Target, Lcl C-terminal domain-containing protein: MQRLQGLQGLPPAARPHYQVGEYAAGQGGIFAGTILGDDGVTYGLIISEEQDIGRYRWGPDGELDLSEWDGLGNTNRLNNSDHPAAFQAARYEKDGHLDFYLPSRREMMVMLANVPKLFNENSWYWTSTPRSESYAWAVDFEHGNVSYNYRVNEFRVRPVRRFPL

Starting minibinder: RKIKRLEFHESEDGKYTLRIYFEGEDDSEKYETSDPEDFEKLLKEALEYAKKNGDEDIVAILEKVIADLNK

Modelled complex:
């Protein structure tokens, strides 16, 4: 094995190492850590550099079978003017990346664990995960609370994107 | 005093919160209770305030949350 590497003339593989809380060059934002998706893939999470892109309501009442972990899939299903929080997150662009979305409940728990001080500590932030027909999950970074909230609330939105590791 | 926006919360520890933001003010007024009937009374008081001030968008939001609370 080592002889084959030497014969190929390849240096040891240099893997970019993103440190949690630092801007990830070329990825469109700040590295917030990783999540193991229910699809069995581990993803790196990149949050927008901005603390939020504004306040928006979540959307109308209705039963929605959306994901606890897959914010991209959730956002794609909510990507219409009736769901302004997800709609606006999906339109965020940075460094040529157009694949930003409204984070899921589990993705926001990663952010709460790893980078809570990068958020506005006096505010709630929406997730893309619904709860029953009238609520959705949100995060209060001031107190570290994850709770369901009325969909009519205009909470902050912070886009995230992911890349497979 | 004109209502700029409202926030409504239910925490995992059983608290209900109404937070009212007023235009031109830095701080909000926070009302909190562990009793859902008391929370409904708070919402109805805010509803009467919004009706008297002609804040039709705020009225609609409060009527919806009151209806949702009673589901």
């Amino acid at each position: 094995m080592q002889r084959l590497q030497g014969l190929q003339g390849l240096p040891p593989a240099a893997r970019p190492h993103y440190q949690v809380g630092e801007y990830a060059a070329g990825q469109g934002g700040i590295f917030a850590g990783t999540i193991l998706g229910d699809d069995g893939v581990t993803y790196g999470l990149i949050i927008s550099e901005e603390q939020d892109i504004g306040r928006y309501r979540w959307g109308p009442d209705g039963e929605l079978d959306l994901s606890e972990w897959d914010g991209l899939g959730n956002t794609n299903r909510l990507n219409n003017s009736d769901h302004p929080a997800a709609f606006q997150a999906a339109r965020y662009e940075k460094d040529g990346h157009l694949d930003f979305y409204l984070p899921s409940r589990r993705e926001m728990m990663v952010m709460l664990a790893n980078v809570p001080k990068l958020f506005n500590e006096n505010s709630w932030y929406w997730t893309s995960t619904p709860r029953s027909e009238s609520y959705a999950w949100a995060v209060d970074f001031e107190h570290g609370n994850v709770s369901y909230n009325y969909r009519v609330n205009e909470f902050r939105v912070r886009p995230v994107r992911r890349f497979p590791l | 005093r004109k209502i700029k926006r409202l926030e409504f919360h239910e925490s995992e520890d059983g608290k209900y919160t109404l937070r009212i933001y007023f235009e031109g003010e830095d701080d909000s007024e926070k009302y909190e209770t562990s009793d859902p009937e008391d929370f409904e009374k708070l919402l109805k008081e805010a509803l009467e305030y919004a009706k008297k001030n002609g804040d039709e968008d705020i009225v609609a939001i409060l009527e919806k949350v009151i209806a949702d609370l009673n589901k």

All structures and effects on binding described here are computed, not measured.

## Design 1: V65→Y

V65, in the binder's second helix, rests against target Y150. With V65→Y, the prediction is a poorer binder than the reference, which for now is the starting design. No reliable bound arrangement emerges. A tyrosine may be too bulky for the space beside Y150, and valine stays.

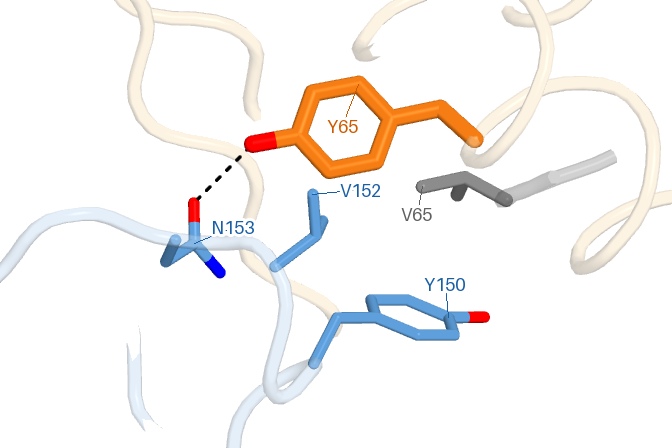
V65→Y with target Y150, V152 and N153; the old side chain is gray, the new one orange and the target residues blue. The close-ups each come from a single predicted structure, whose polar contacts are dashed; the text counts only contacts that most of the models share.

## Design 2: D68→E

Binder D68, on the same helix, touches target Y150 and lies near the like charge of target D61. With D68→E in place, the binder is expected to bind worse. Its placement is uncertain, so contacts cannot explain the loss. The change, which lengthens the side chain but keeps its charge, is dropped.

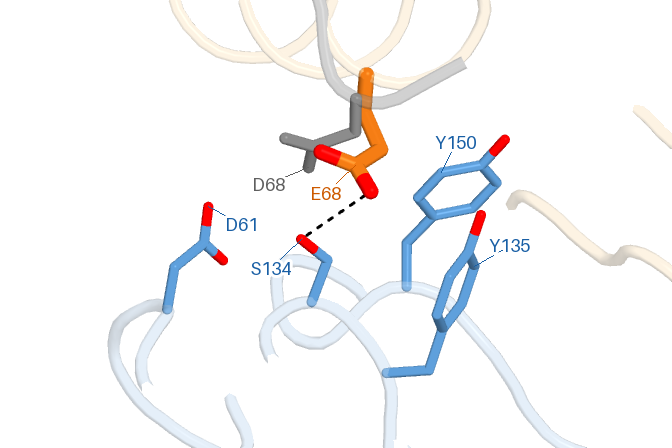
D68→E with target D61, S134, Y135 and Y150.

## Design 3: F39→L

F39, in the binder's first helix, only grazes target Y150. Computed against the reference, F39→L is negative for binding, and no dependable complex results. With so little direct contact, the ring may matter more for supporting the binder's own fold. F39 is kept.

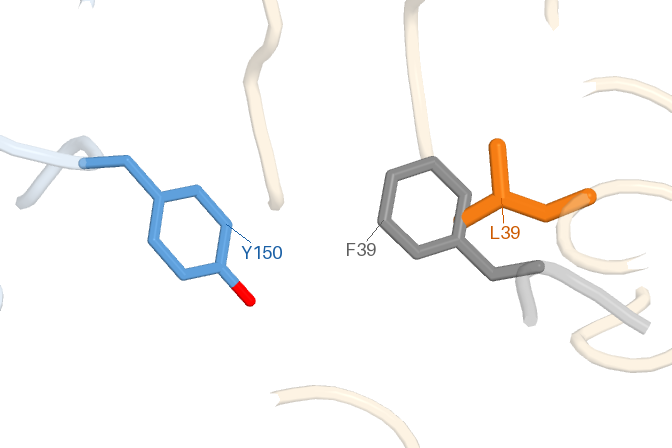
F39→L beside target Y150.

## Design 4: E12→H

Binder loop residue E12 makes only marginal contact with target R105, W137, V146 and S147. E12→H gives a predicted better binder than the reference. The histidine lies against target N145 and hydrogen-bonds to it, which may outweigh the loss of the hydrogen bond from binder H9 to target N149. This design becomes the reference.

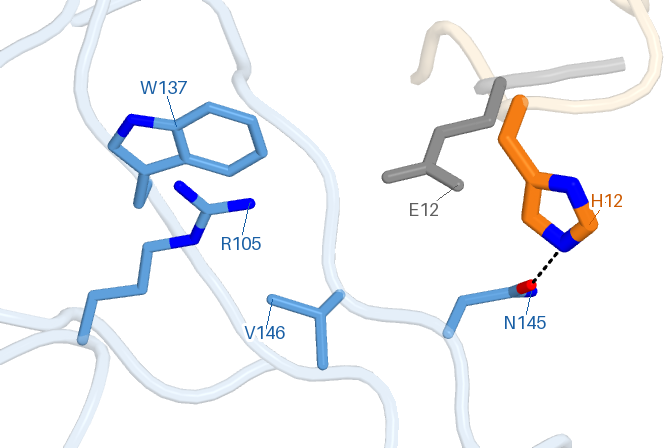
E12→H with target R105, W137, N145 and V146.

## Design 5: F8→M

F8, on the binder's first strand, contacts target Y150 and V152 and makes a backbone hydrogen bond to N153. With F8→M in place, modelled binding is worse. Methionine keeps Y150 and the backbone bond but gives up V152. Binder H9 trades target F155 for N149, while binder H12 and D68 lose packing against target N145 and Y150, respectively. The fit appears looser overall, and the reference stands.

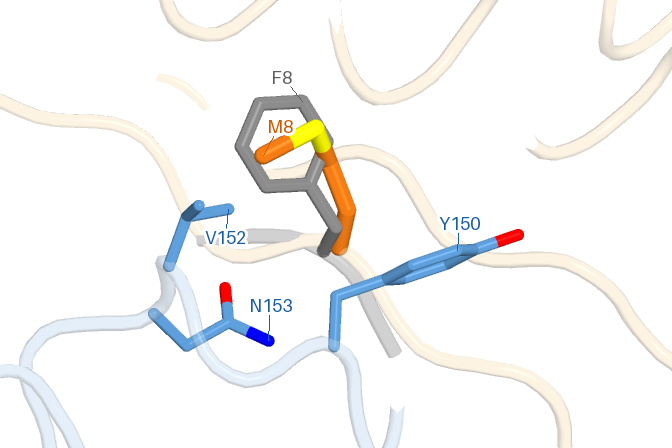
F8→M with target Y150, V152 and N153.

## Design 6: H9→L

Binder H9, next along the strand, sits against target W124 and F155. The computed outcome of H9→L is negative for binding. Leucine still meets both rings, but packing is lost between binder E10 and target Y150, and between binder H12 and target N145. Histidine may help seat the adjoining loop, and it is retained.

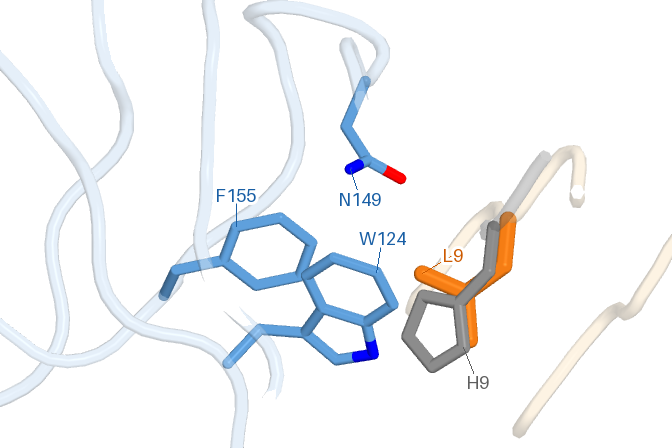
H9→L with target W124, N149 and F155.

## Design 7: R5→K

R5, on the binder's first strand, lies against target R55 despite their shared charge. R5→K is predicted to make a far poorer binder than the reference, with no trustworthy placement. Arginines can stack their flat guanidinium groups, an interaction that lysine probably cannot replace here. R5 stays.

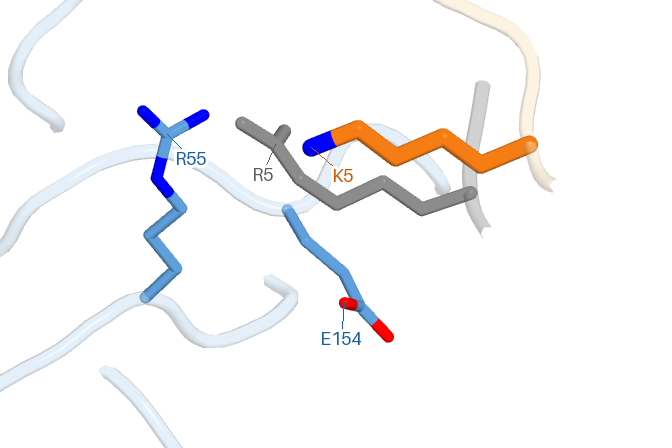
R5→K with target R55 and E154.

## Design 8: D68→E with H12 present

Binder D68 still touches target Y150 near D61. With D68→E added to the current reference, the binder is expected to bind far worse. Glutamate hydrogen-bonds to target S134 and contacts S134, Y135 and Y150, but binder K64 and K71 both lose their salt bridges to target D61. The new contacts apparently do not make up for that, and the change is discarded.

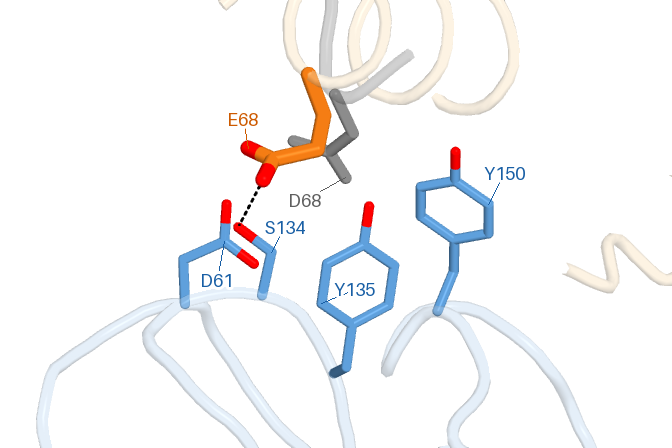
D68→E among target D61, S134, Y135 and Y150.

## Design 9: I61→P

I61, in the binder's second helix, just brushes target V152. Computed against the reference, I61→P is about flat for binding. Proline settles against V152 and binder H9 regains its hydrogen bond to target N149. However, binder E10 and D68 lose packing with target Y150, as does binder H12 with target N145. The gains and losses may cancel, and the reference is unchanged.

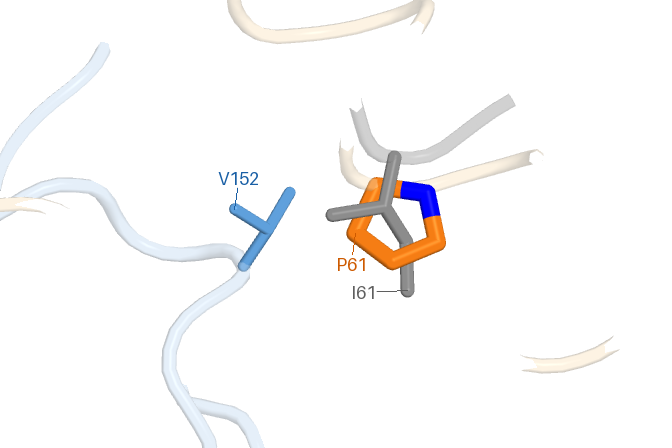
I61→P beside target V152.

## Design 10: E10→Y

In the reference, binder loop residue E10 makes backbone hydrogen bonds to target S147 and N149, and both touches and hydrogen-bonds to Y150. E10→Y yields a predicted poorer binder. Tyrosine keeps the backbone bonds but contacts target Y148 instead of Y150, and binder K71 loses its salt bridge to target D61. Either loss could contribute, and the change is not kept.

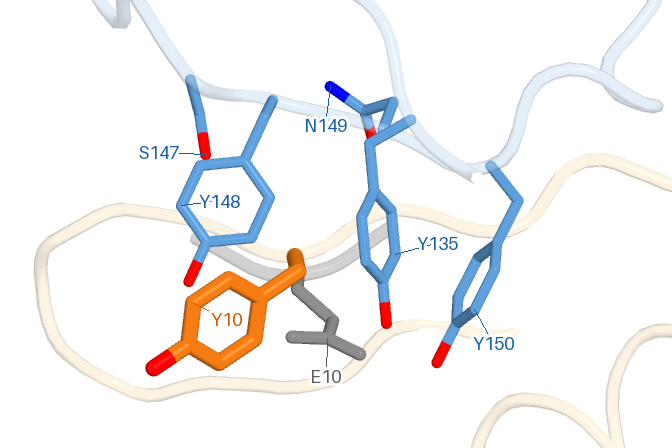
E10→Y with target Y135, S147, Y148, N149 and Y150.

## Design 11: F8→W/S11→Y/K71→A

Binder F8 engages target Y150, V152 and N153, while S11 in the binder's loop scarcely reaches target S147. The binder's last residue, K71, forms salt bridges with target D61 and E133 and a hydrogen bond with S134. With all three changes in place, predicted binding is far worse, and the complex cannot be modelled reliably. Crowding by the larger rings or removal of the charge could be responsible, but the effects cannot be separated. None is carried forward.

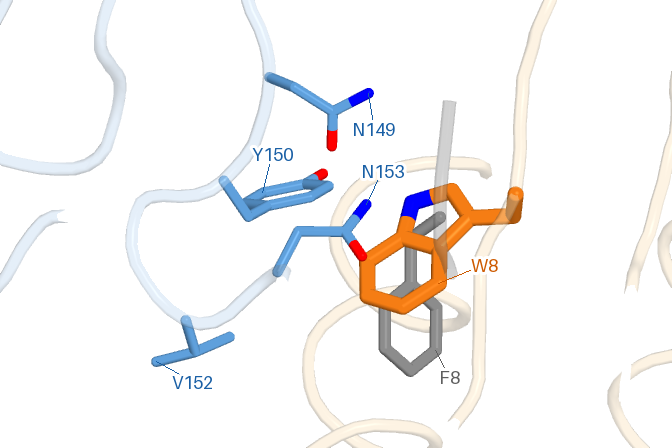
F8→W with target N149, Y150, V152 and N153.

## Design 12: E7→I/F8→Y/K71→E

On the binder's first strand, E7 rests on target F155, and F8 on target Y150 and V152. Binder K71 pairs with target D61 and E133. The computed outcome is strongly negative for binding, with no convincing bound structure. Placing an acid near those target acids is one plausible cause, though no change is tested alone. All are dropped.

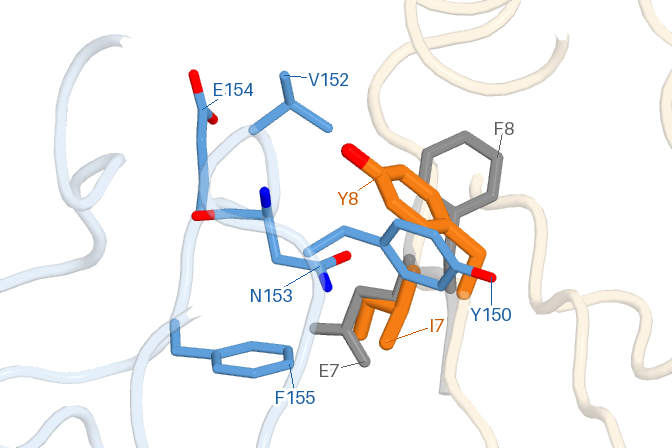
F8→Y and E7→I, laid onto the reference's pose, with target Y150, V152, N153, E154 and F155.

## Design 13: L6→P/F8→M/E10→P

L6, on the binder's first strand, lightly touches target N153. Binder F8 contacts target Y150, V152 and N153, and binder E10 hydrogen-bonds to target S147, N149 and Y150. Together, the changes give a predicted better binder, which becomes the reference.

P6 remains marginal, and M8 keeps Y150 and the backbone bond to N153. P10 exchanges the old hydrogen bonds for packing across target Y135, Y148, N149 and Y150. Binder H9 recovers its hydrogen bond to target N149, and binder H12 shifts its packing from target N145 to S147. Binder D68 leaves target Y150, and binder K71 loses its bridge to target D61.

Proline rings often sit well against aromatic side chains, so P10 may suit this tyrosine patch. Still, the gain belongs to the combination, especially as F8→M alone is unfavorable.

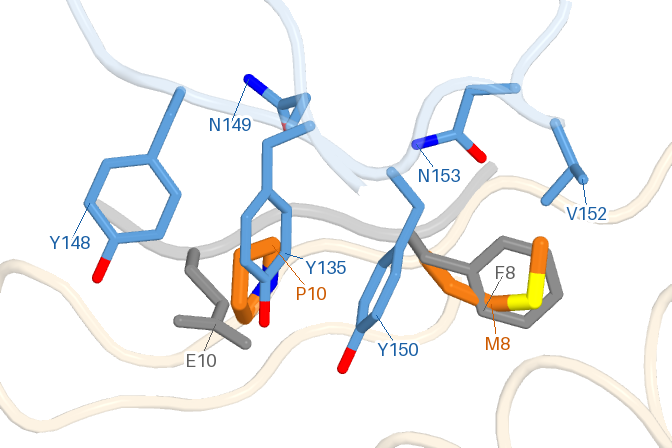
E10→P and F8→M with target Y135, Y148, N149, Y150, V152 and N153.

## Design 14: I61→P with P6, M8 and P10 present

Binder I61 now rests against target V152. With I61→P in place, the binder is expected to bind better, and this design becomes the reference. Proline touches the same residue, so the contacts do not explain the gain. It may adjust the helix in a way that pays off only alongside the altered strand and loop, since the same change is neutral in design 9.

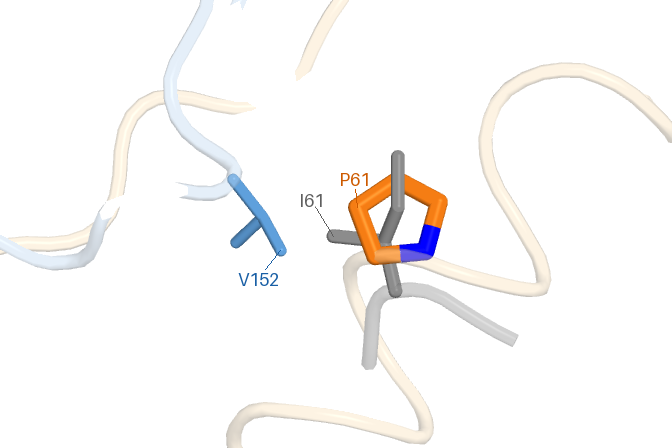
I61→P next to target V152.

## Design 15: H9→L with P10 present

Binder H9 now combines its contacts to target W124 and F155 with a hydrogen bond to N149. H9→L is predicted to make a far poorer binder, with no reliable placement. Leucine's side chain cannot hydrogen-bond, which may explain the steeper penalty here. It also loses in design 6, where that bond is absent, so histidine's flat shape probably matters too. H9 stays.

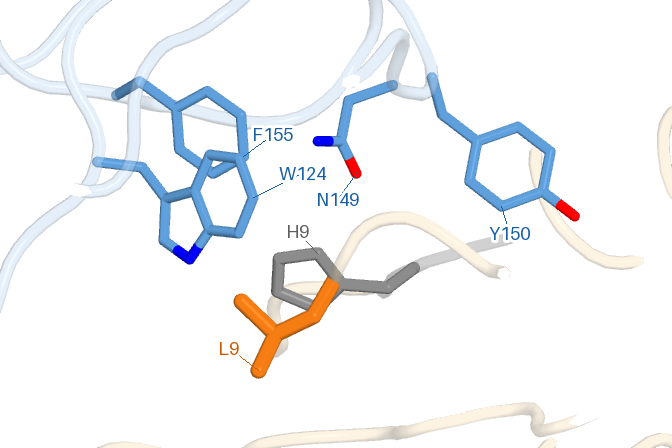
H9→L, laid onto the reference's pose, with target W124, N149, Y150 and F155.

## Design 16: P10→V

Binder P10 spans target Y135, Y148, N149 and Y150. With P10→V in place, modelled binding is far worse. Valine keeps Y148 and Y150 and adds a backbone hydrogen bond to target S147, but loses Y135 and N149. Binder H9 now touches target N149 without hydrogen-bonding, and binder H12 loses a hydrogen bond to the backbone of target Y148. Proline's rigidity may hold its neighbors in position, and it is kept.

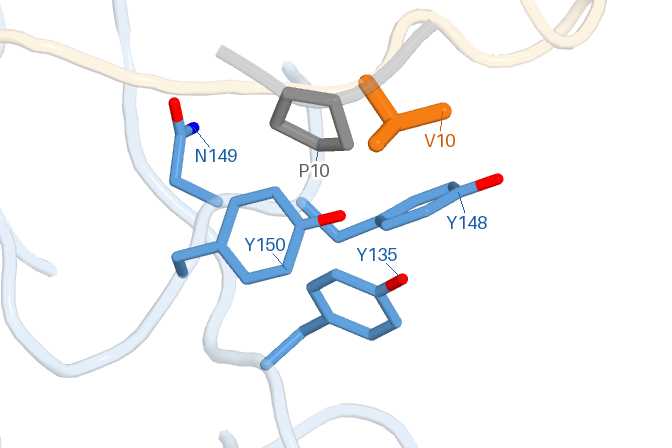
P10→V with target Y135, Y148, N149 and Y150.

## What the predictions favor

The best overall is design 14, which carries L6→P/F8→M/E10→P/E12→H/I61→P. It is predicted to bind far better than the start, with a confidently modelled interface.

Final sequence: RKIKRPEMHPSHDGKYTLRIYFEGEDDSEKYETSDPEDFEKLLKEALEYAKKNGDEDIVAPLEKVIADLNK

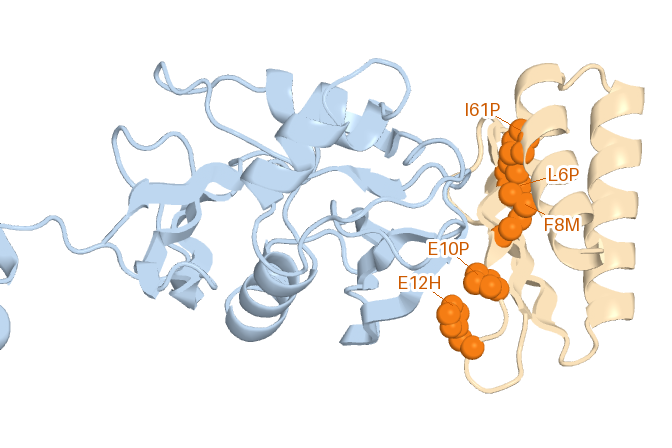
The final complex, with the target pale blue, the binder pale orange and side chains that differ from the start as orange spheres.

The predictions favor a binder whose first strand and following loop cover the target's aromatic surface. On the strand, that means arginine at 5 against target R55, and histidine at 9 to meet target W124 and F155 while hydrogen-bonding to N149. Binder E7 also covers F155. Position 8 supplies a hydrophobic side chain for target Y150 and a backbone bond to N153, though methionine is supported only alongside P6 and P10. In the loop, the preferred residues are proline at 10 against the target's tyrosines and histidine at 12 beside target S147 and Y148.

On the second helix, the favored arrangement puts P61 and K64 against target V152, pairs K64 with target D61, and keeps the compact V65 on target Y150.

The predictions disfavor lysine at binder position 5, leucine at 9 or 39, tyrosine or valine at 10, tyrosine at 65 and glutamate at 68. Larger rings at 8 and replacements of K71 fare badly too, but are tested only in combinations. Context matters, so a change that is neutral or unfavorable alone can merit another test once its neighbors change.